The target is the lactose-specific IIa component of the PTS system from Bacillota.

Target sequence: MNDQEMDIFKIISAAGDSRGSAFEALRLARKGKFEEADAKMQEAKEKSIDAHDVQSKLITGEINGEKTETSLLMVHAQDHLMTSILARDLIEEMIGMLREQSEAKALH

Starting nanobody, numbered sequentially along the chain: QVQLQESGGGLVQPGGSLRLSCAASGFDMEFYPMSWVRQAPGEGREWVSSIDPEGDFSWYADSVKGRFTIARDNVKNTLYLLMDSLKSDDTAVYYCAKVKVTNGEVGFDYWGQGTQVTVSS

The two are predicted to dock like this:
Amino acid sequence: MNDQEMDIFKIISAAGDSRGSAFEALRLARKGKFEEADAKMQEAKEKSIDAHDVQSKLITGEINGEKTETSLLMVHAQDHLMTSILARDLIEEMIGMLREQSEAKALH
Amino acid sequence: QVQLQESGGGLVQPGGSLRLSCAASGFDMEFYPMSWVRQAPGEGREWVSSIDPEGDFSWYADSVKGRFTIARDNVKNTLYLLMDSLKSDDTAVYYCAKVKVTNGEVGFDYWGQGTQVTVSS
């Protein structure tokens, strides 16, 4: 695996790990385990930072005139990163809705 | 909890073939790239192959390129390694591994128990 393929693999891996953590958080929140869900969402955010750092280095290099190859594999990795971020944002909203529902029931 | 269960190993002659399987539970395999890693007697662990979450892209160590094929079935939550043209150097315990990236380095956070592959005449 060459250096570019390794960077692509890192982005895909971290994005997947972030998305998986976010979905686990949603499942915990559906069970009413909101503190555990919050911890899993924090994990998802931290894992996104790892993927974003790899992407930022590549973008910074390109802005500074370093030649990088754009490939379908790199585009695929970017799709994983962007969709994992969207999933995390949507799941955070869903957890908020579940928390509001839980609080409303507890007031009765 | 995360569990990985490898199977399909055995004793084969040089030039033979095997199909390894790895059943995953406790997580949705479809979100993650997955890897096969092997450990020969008295040696460290050696990365063999990885596959992206959809199964569209695969990576191979130079030592196995053209002979091994990694595949996945996300509906069954199962990873495969199809091994052809086996050599004595392929003798090892083969592990299925879930990939984790920490501080920009690739690692693995969960491993199966491994399945023994022995290639001998």

Nothing here is measured; structures and binding outcomes alike are computed predictions.

The first round makes K100V in the binder's CDR3, where the lysine only grazes target D17. Does this mutation compromise binding? No, predicted binding is intact. Valine is just as peripheral, which may explain the tolerance. Although binder G104 gains a backbone hydrogen bond to target D50, the starting design remains the parent, the best design so far and the base for the next mutation.

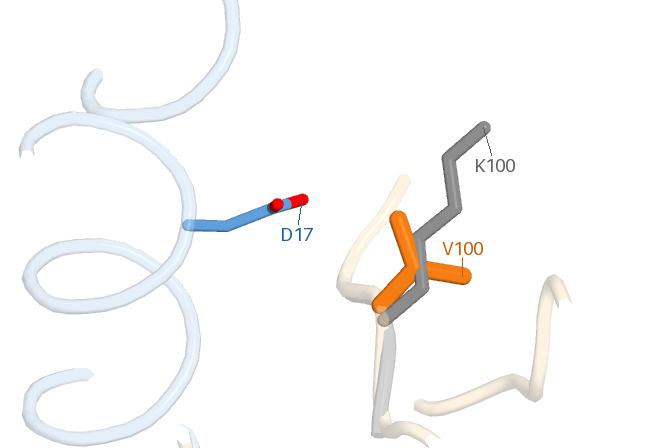
K100V beside target D17, with the old side chain gray, the new one orange and target residues blue. Dashes in these pictures mark polar contacts in a single prediction; the text follows the consensus of the predictions, so the two can differ.

Binder D28 in CDR1 forms a salt bridge with target R27, and D56 in CDR2 brushes target H76. True or false: D28E with D56I changes binding very little? False; predicted binding improves, and both mutations enter the parent. E28 keeps the bridge and I56 stays marginal, while binder D52 and E54 settle against target H76 and binder F57 reaches target L72. Closer CDR2 packing may help, but neither mutation can be credited alone.

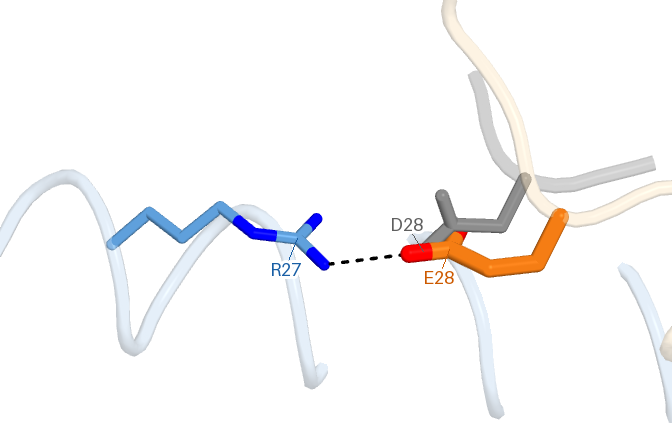
D28E with target R27.

Binder P33 in CDR1 rests against target F9 and S13. Does P33T render the binder less effective? No, it is predicted to be more effective, and T33 is carried forward. Threonine retains both contacts and adds a hydrogen bond to S13. Its likely advantage is a hydroxyl on a side chain still small enough to fit.

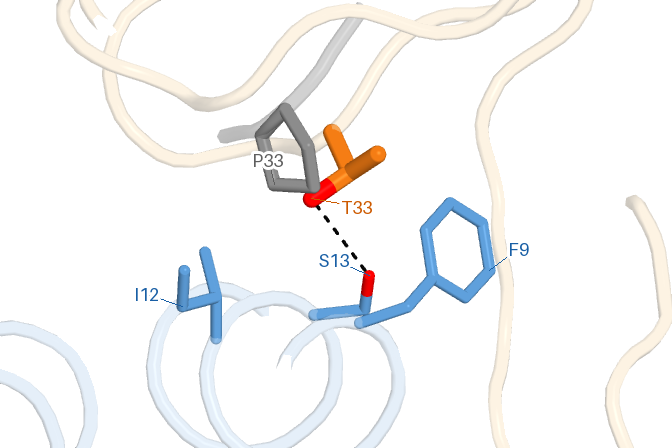
P33T among target F9, I12 and S13.

Binder Y32 in CDR1 covers target G16, D17 and G20, while P53 in CDR2 meets target I12. Is the variant with Y32F and P53I an improvement over the parent? No, it is a predicted step backward. F32 loses target G20, and I53 trades target I12 for H80. Either the missing hydroxyl or the loss of proline's rigidity could be responsible.

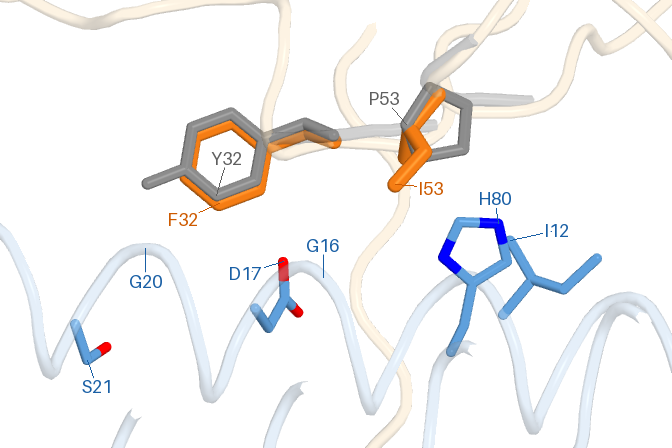
Y32F and P53I with target I12, G16, D17, G20 and H80.

Consider D52E together with K100V. Binder D52 in CDR2 only skims target I12, H76 and H80, as K100 does target D17. Does the pair raise, lower or preserve binding? It raises predicted binding, and both mutations join the parent. E52 hydrogen-bonds to both histidines, and V100 lies loosely by target D17 and K47. Binder V101 gains contact with target S13 and A14, plus a backbone hydrogen bond to D17. Since K100V alone was neutral in an earlier parent, glutamate's longer reach is the likelier cause.

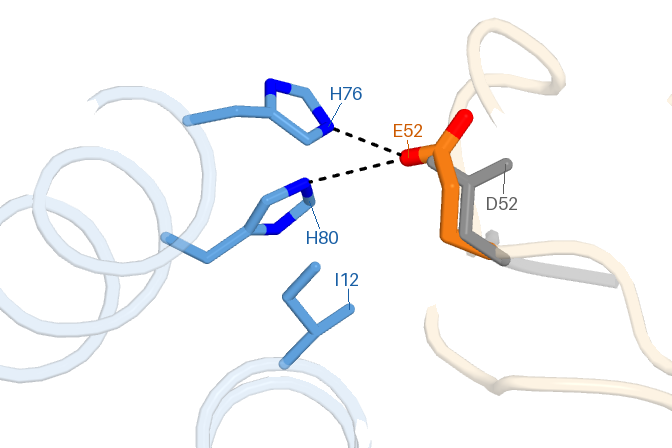
D52E with target I12, H76 and H80.

Binder P53 now touches target I12 and H80, and its neighbor E54 also leans on H80. What is your best estimate: does P53Y with E54Y strengthen, weaken or preserve binding? It weakens it, by the computed estimate. Both tyrosines contact H80, with Y53 hydrogen-bonding to it and touching target I12 and G16. Binder E52, however, loses its bond to H80, suggesting that the added bulk displaces a useful interaction.

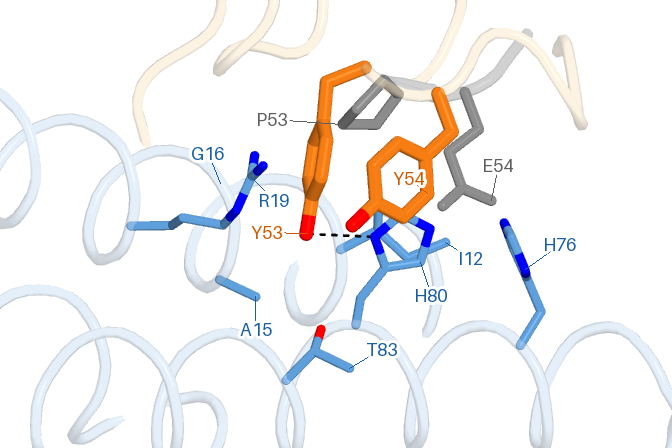
P53Y and E54Y with target I12, G16, H76 and H80.

The next round makes E54Y alone, again replacing the glutamate against target H80. Can you tell whether it compromises binding? It doesn't; modelled binding is intact, and the parent stays as it is. Y54 keeps the H80 contact, and binder I56 moves against target H76. This points to P53Y, alone or in combination, as the previous round's problem.

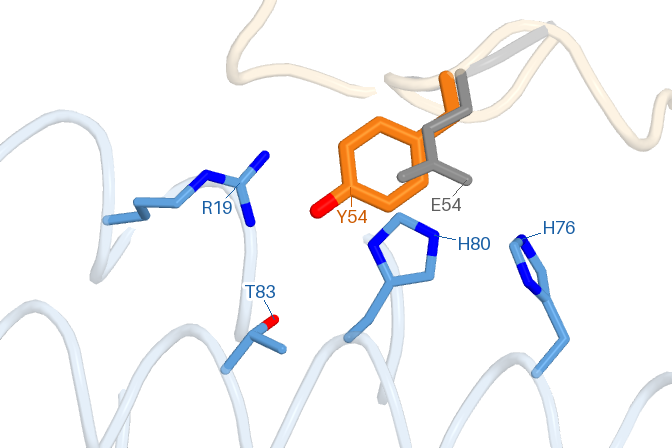
E54Y with target R19, H76, H80 and T83.

In CDR3, binder N103 grazes target D50, and G104 makes a backbone hydrogen bond to target K10. True or false: N103P with G104R leaves binding much the same? False; predicted binding deteriorates. P103 sits against D50, but R104 finds no lasting partner and the K10 bond disappears. Adding proline and removing glycine both restrict a backbone, so the loop may struggle to make its turn.

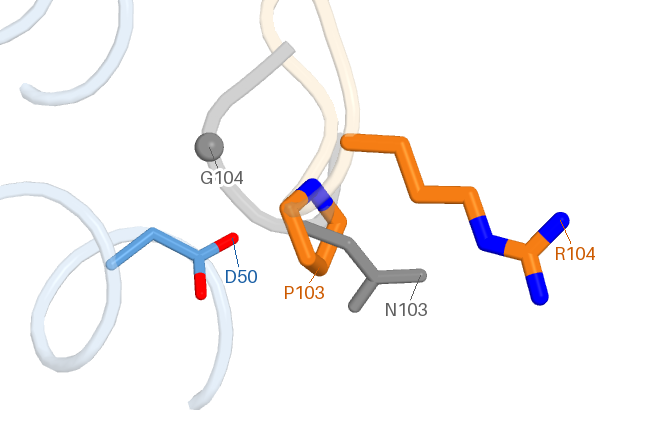
N103P and G104R with target D50.

Binder V99 in CDR3 lies against target F9, while G104 holds target K10 through the backbone. Does V99W with G104D render the binder less effective? Yes, far less effective in the prediction. W99 still meets F9, but D104 has no stable contact, and binder V101 lets go of target S13, A14 and D17. The larger ring, the loss of glycine or both may unseat the loop.

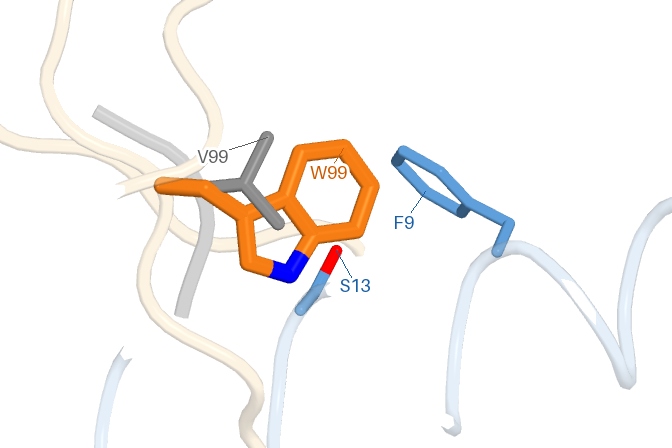
V99W with target F9 and S13.

Binder V101 nestles against target S13 and A14 and makes a backbone hydrogen bond to D17. Is V101F an improvement over the parent? No, modelled binding takes a step backward. F101 keeps A14 and reaches target K10 and D50, but gives up S13 and the D17 bond. The ring is probably too large to sit where valine does.

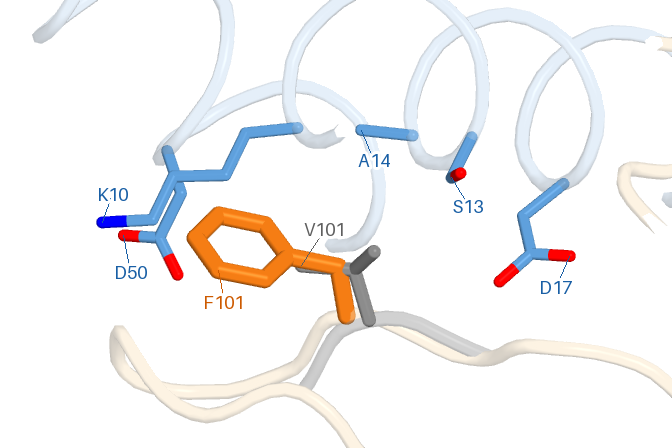
V101F among target K10, S13, A14, D17 and D50.

Consider E52L with V106Q. Binder E52 bonds to target H76 and H80, and V106 in CDR3 touches target F9 and K10. Do these mutations raise, lower or preserve binding? They lower predicted binding. L52 meets target I12 but cannot replace the histidine bonds, and Q106 retains only F9. Binder E54 also loses target H80, and binder V101 its bond to target D17. Either change in polarity could be a poor match.

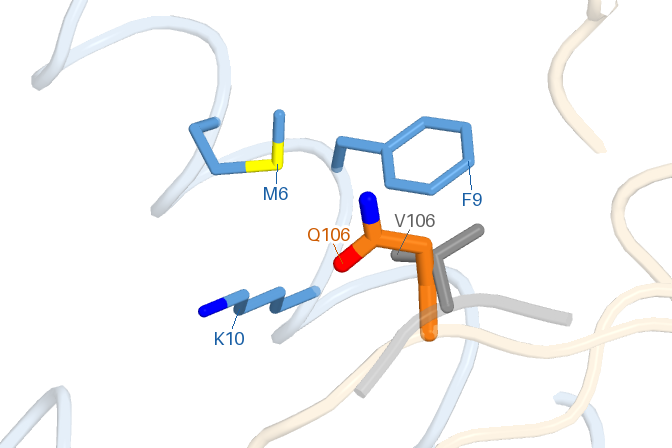
V106Q with target M6, F9 and K10.

Binder F31 in CDR1 spans target R19, G20 and F23, and G104 bonds to target K10. Would you estimate that F31L with G104S strengthens, weakens or preserves binding? It weakens it, by this prediction. S104 keeps the backbone bond, but L31 only brushes target G16, R19 and G20, and binder V101 loses its bond to target D17. Leucine may cover this patch less well than a flat ring, though serine could contribute.

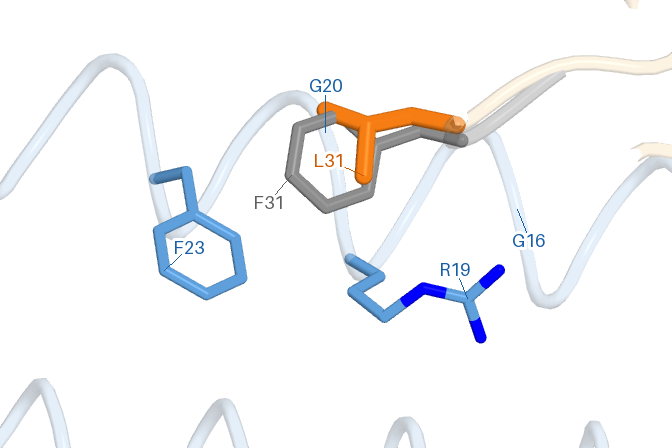
F31L with target G16, R19, G20 and F23.

E28D restores the binder's original residue where glutamate now pairs with target R27. Does the reversal compromise binding? No, predicted binding is intact, and the parent keeps E28. Aspartate makes the same salt bridge, so either length seems adequate. This hints that D56I mattered more in the second round, although the surrounding design has since changed.

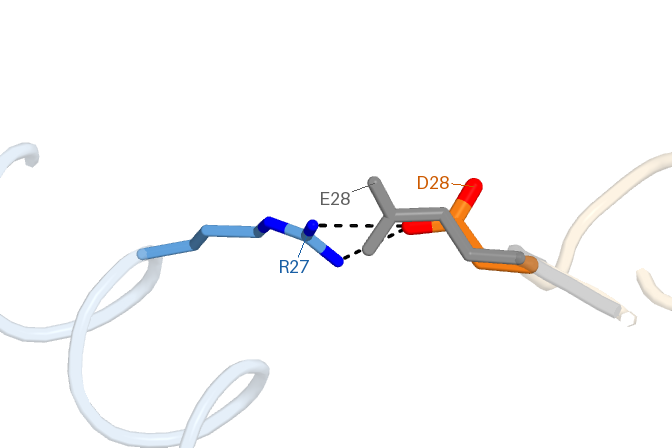
E28D with target R27.

Binder Y32 lies over target G16, D17 and G20, and E52 bonds to target H76 and H80. True or false: Y32R with E52Q changes binding very little? True, as modelled, and neither is kept. Q52 preserves both histidine bonds, suggesting that reach and hydrogen bonding matter more than charge. R32 forms salt bridges with target D17 and E24 and a hydrogen bond to S21. Those gains may be offset by the like charge of target K47 nearby and by contacts lost at binder E54 and V101.

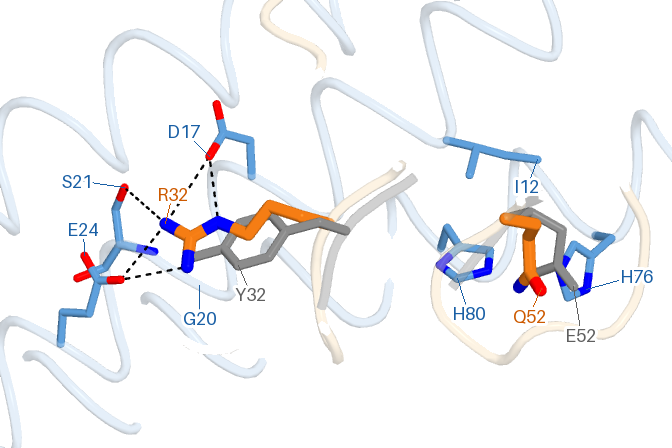
Y32R and E52Q with target D17, S21, E24, H76 and H80.

Binder W59 in CDR2 rests against target M1 and F9. Does W59V render the binder less effective? Yes, it is predicted to be less effective. Valine touches the same residues, but presumably buries less of their hydrophobic surface. Farther away, binder V101 loses target S13 and its bond to D17.

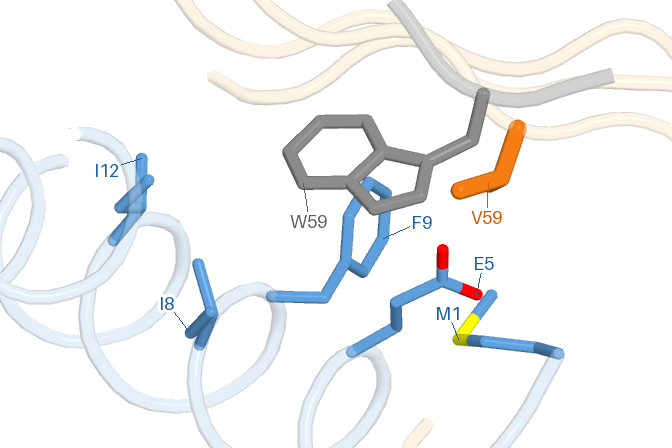
W59V with target M1, E5, I8, F9 and I12.

F31L returns with W59P, replacing the binder's rings over target R19, G20 and F23 and over target M1 and F9. Is this variant an improvement over the parent? No, it is a step backward in predicted binding. L31 makes only glancing contacts, P59 loses F9, and binder E52 loses its bond to target H80. Reduced packing at both sites is a plausible cause, and proline may also distort CDR2.

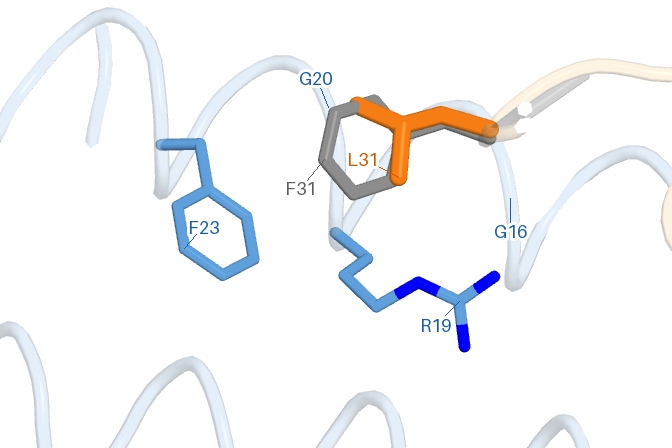
F31L beside target G16, R19, G20 and F23.

Consider F31L with G104F, changing the binder's ring over target R19, G20 and F23 and its glycine bonded to target K10. Does the pair raise, lower or preserve binding? It lowers modelled binding. F104 touches target K10, D50, A51 and V54, with backbone hydrogen bonds to K10 and D50. L31 engages only R19, through packing and a backbone bond. The new contacts apparently cannot repay the loss of the ring, the glycine or both.

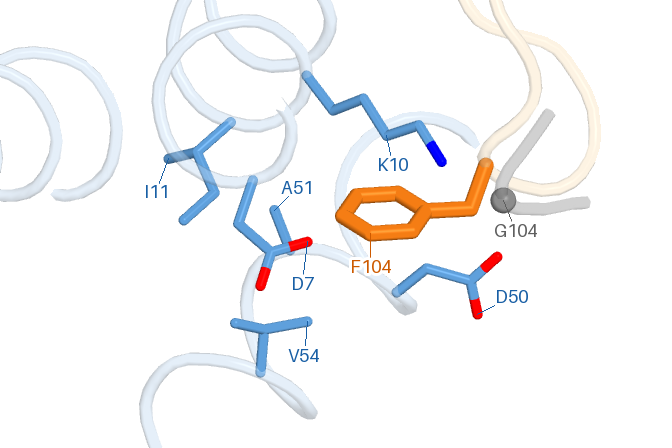
G104F with target K10, D50, A51 and V54.

F31G removes the binder side chain covering target R19, G20 and F23, while W59Y changes the ring against target M1 and F9. Is your best estimate stronger, weaker or preserved binding? Weaker, by the computed estimate. Y59 keeps both partners, but G31 hardly reaches the target. Binder E28 loses its bridge to target R27, and binder E52 and E54 lose target H80. The gap at position 31 is a likely contributor, though W59Y may share the cost.

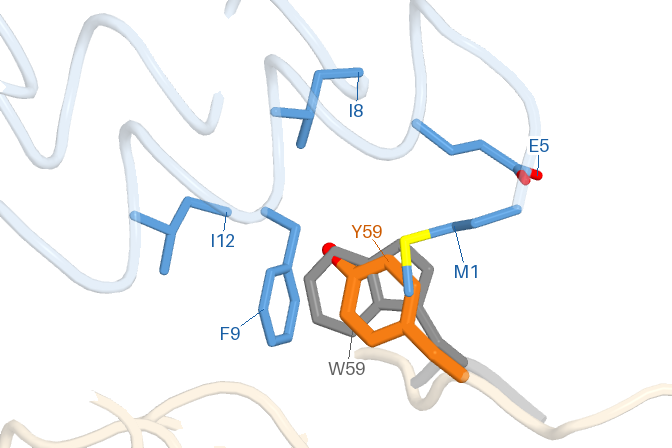
W59Y with target M1, E5, I8, F9 and I12.

F31D alone puts an acid in place of the binder's ring over target R19, G20 and F23. Does it compromise binding? Yes, predicted binding is compromised. D31 forms a salt bridge with R19 and touches G20, but loses F23. Binder E28 also parts from target R27, and binder V101 from target S13 and D17. A charge pair seems a poor substitute for aromatic coverage here.

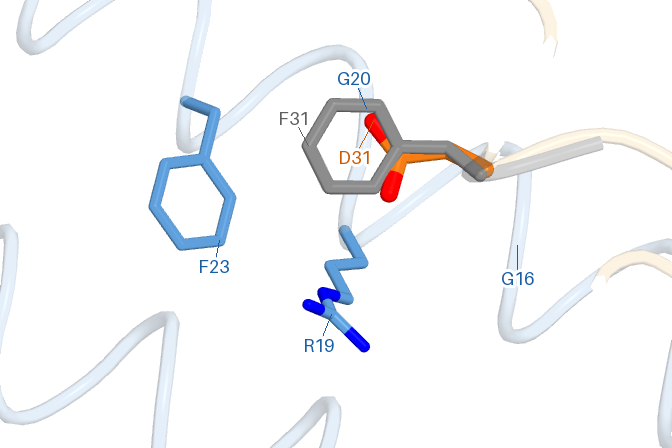
F31D with target G16, R19, G20 and F23.

The best design overall is the parent from the fifth round. It carries D28E, P33T, D52E, D56I and K100V, and is predicted to bind far better than the start, with a confidently modelled interface.

Final sequence: QVQLQESGGGLVQPGGSLRLSCAASGFEMEFYTMSWVRQAPGEGREWVSSIEPEGIFSWYADSVKGRFTIARDNVKNTLYLLMDSLKSDDTAVYYCAKVVVTNGEVGFDYWGQGTQVTVSS

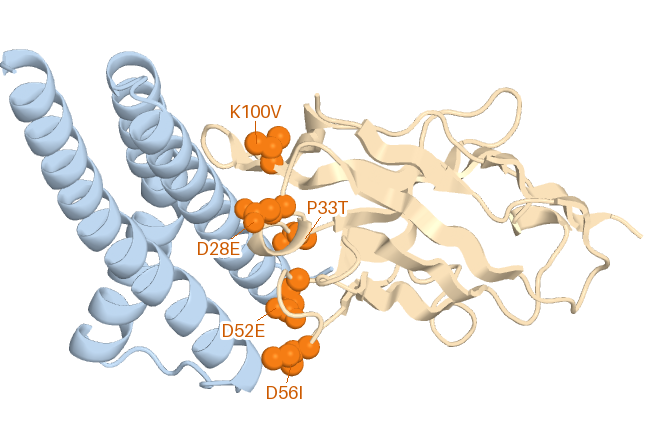
The final complex, with the target pale blue, the binder pale orange and side chains that differ from the start as orange spheres.

Against this largely helical site, the predictions favor a CDR1 with an aromatic F31 over target R19, G20 and F23, a small hydrogen-bonding T33 at target S13, and either acid at position 28 facing target R27. In CDR2 they favor glutamate at 52, or perhaps glutamine, to reach target H76 and H80, along with proline at 53 and a broad W59 against target M1 and F9. Isoleucine at 56 may help, though its own contacts do not explain why.

In CDR3 they favor a compact V101 against target S13 and A14. The best design also keeps V99 and V106 against target F9 and G104 bonded to target K10, although these were changed only in paired mutations. Binder positions 54 and 100 appear more tolerant. The predictions argue against adding bulk at 53 or 101, removing the rings at 31 or 59 and, less certainly, replacing G104, even when the substitute brings new contacts.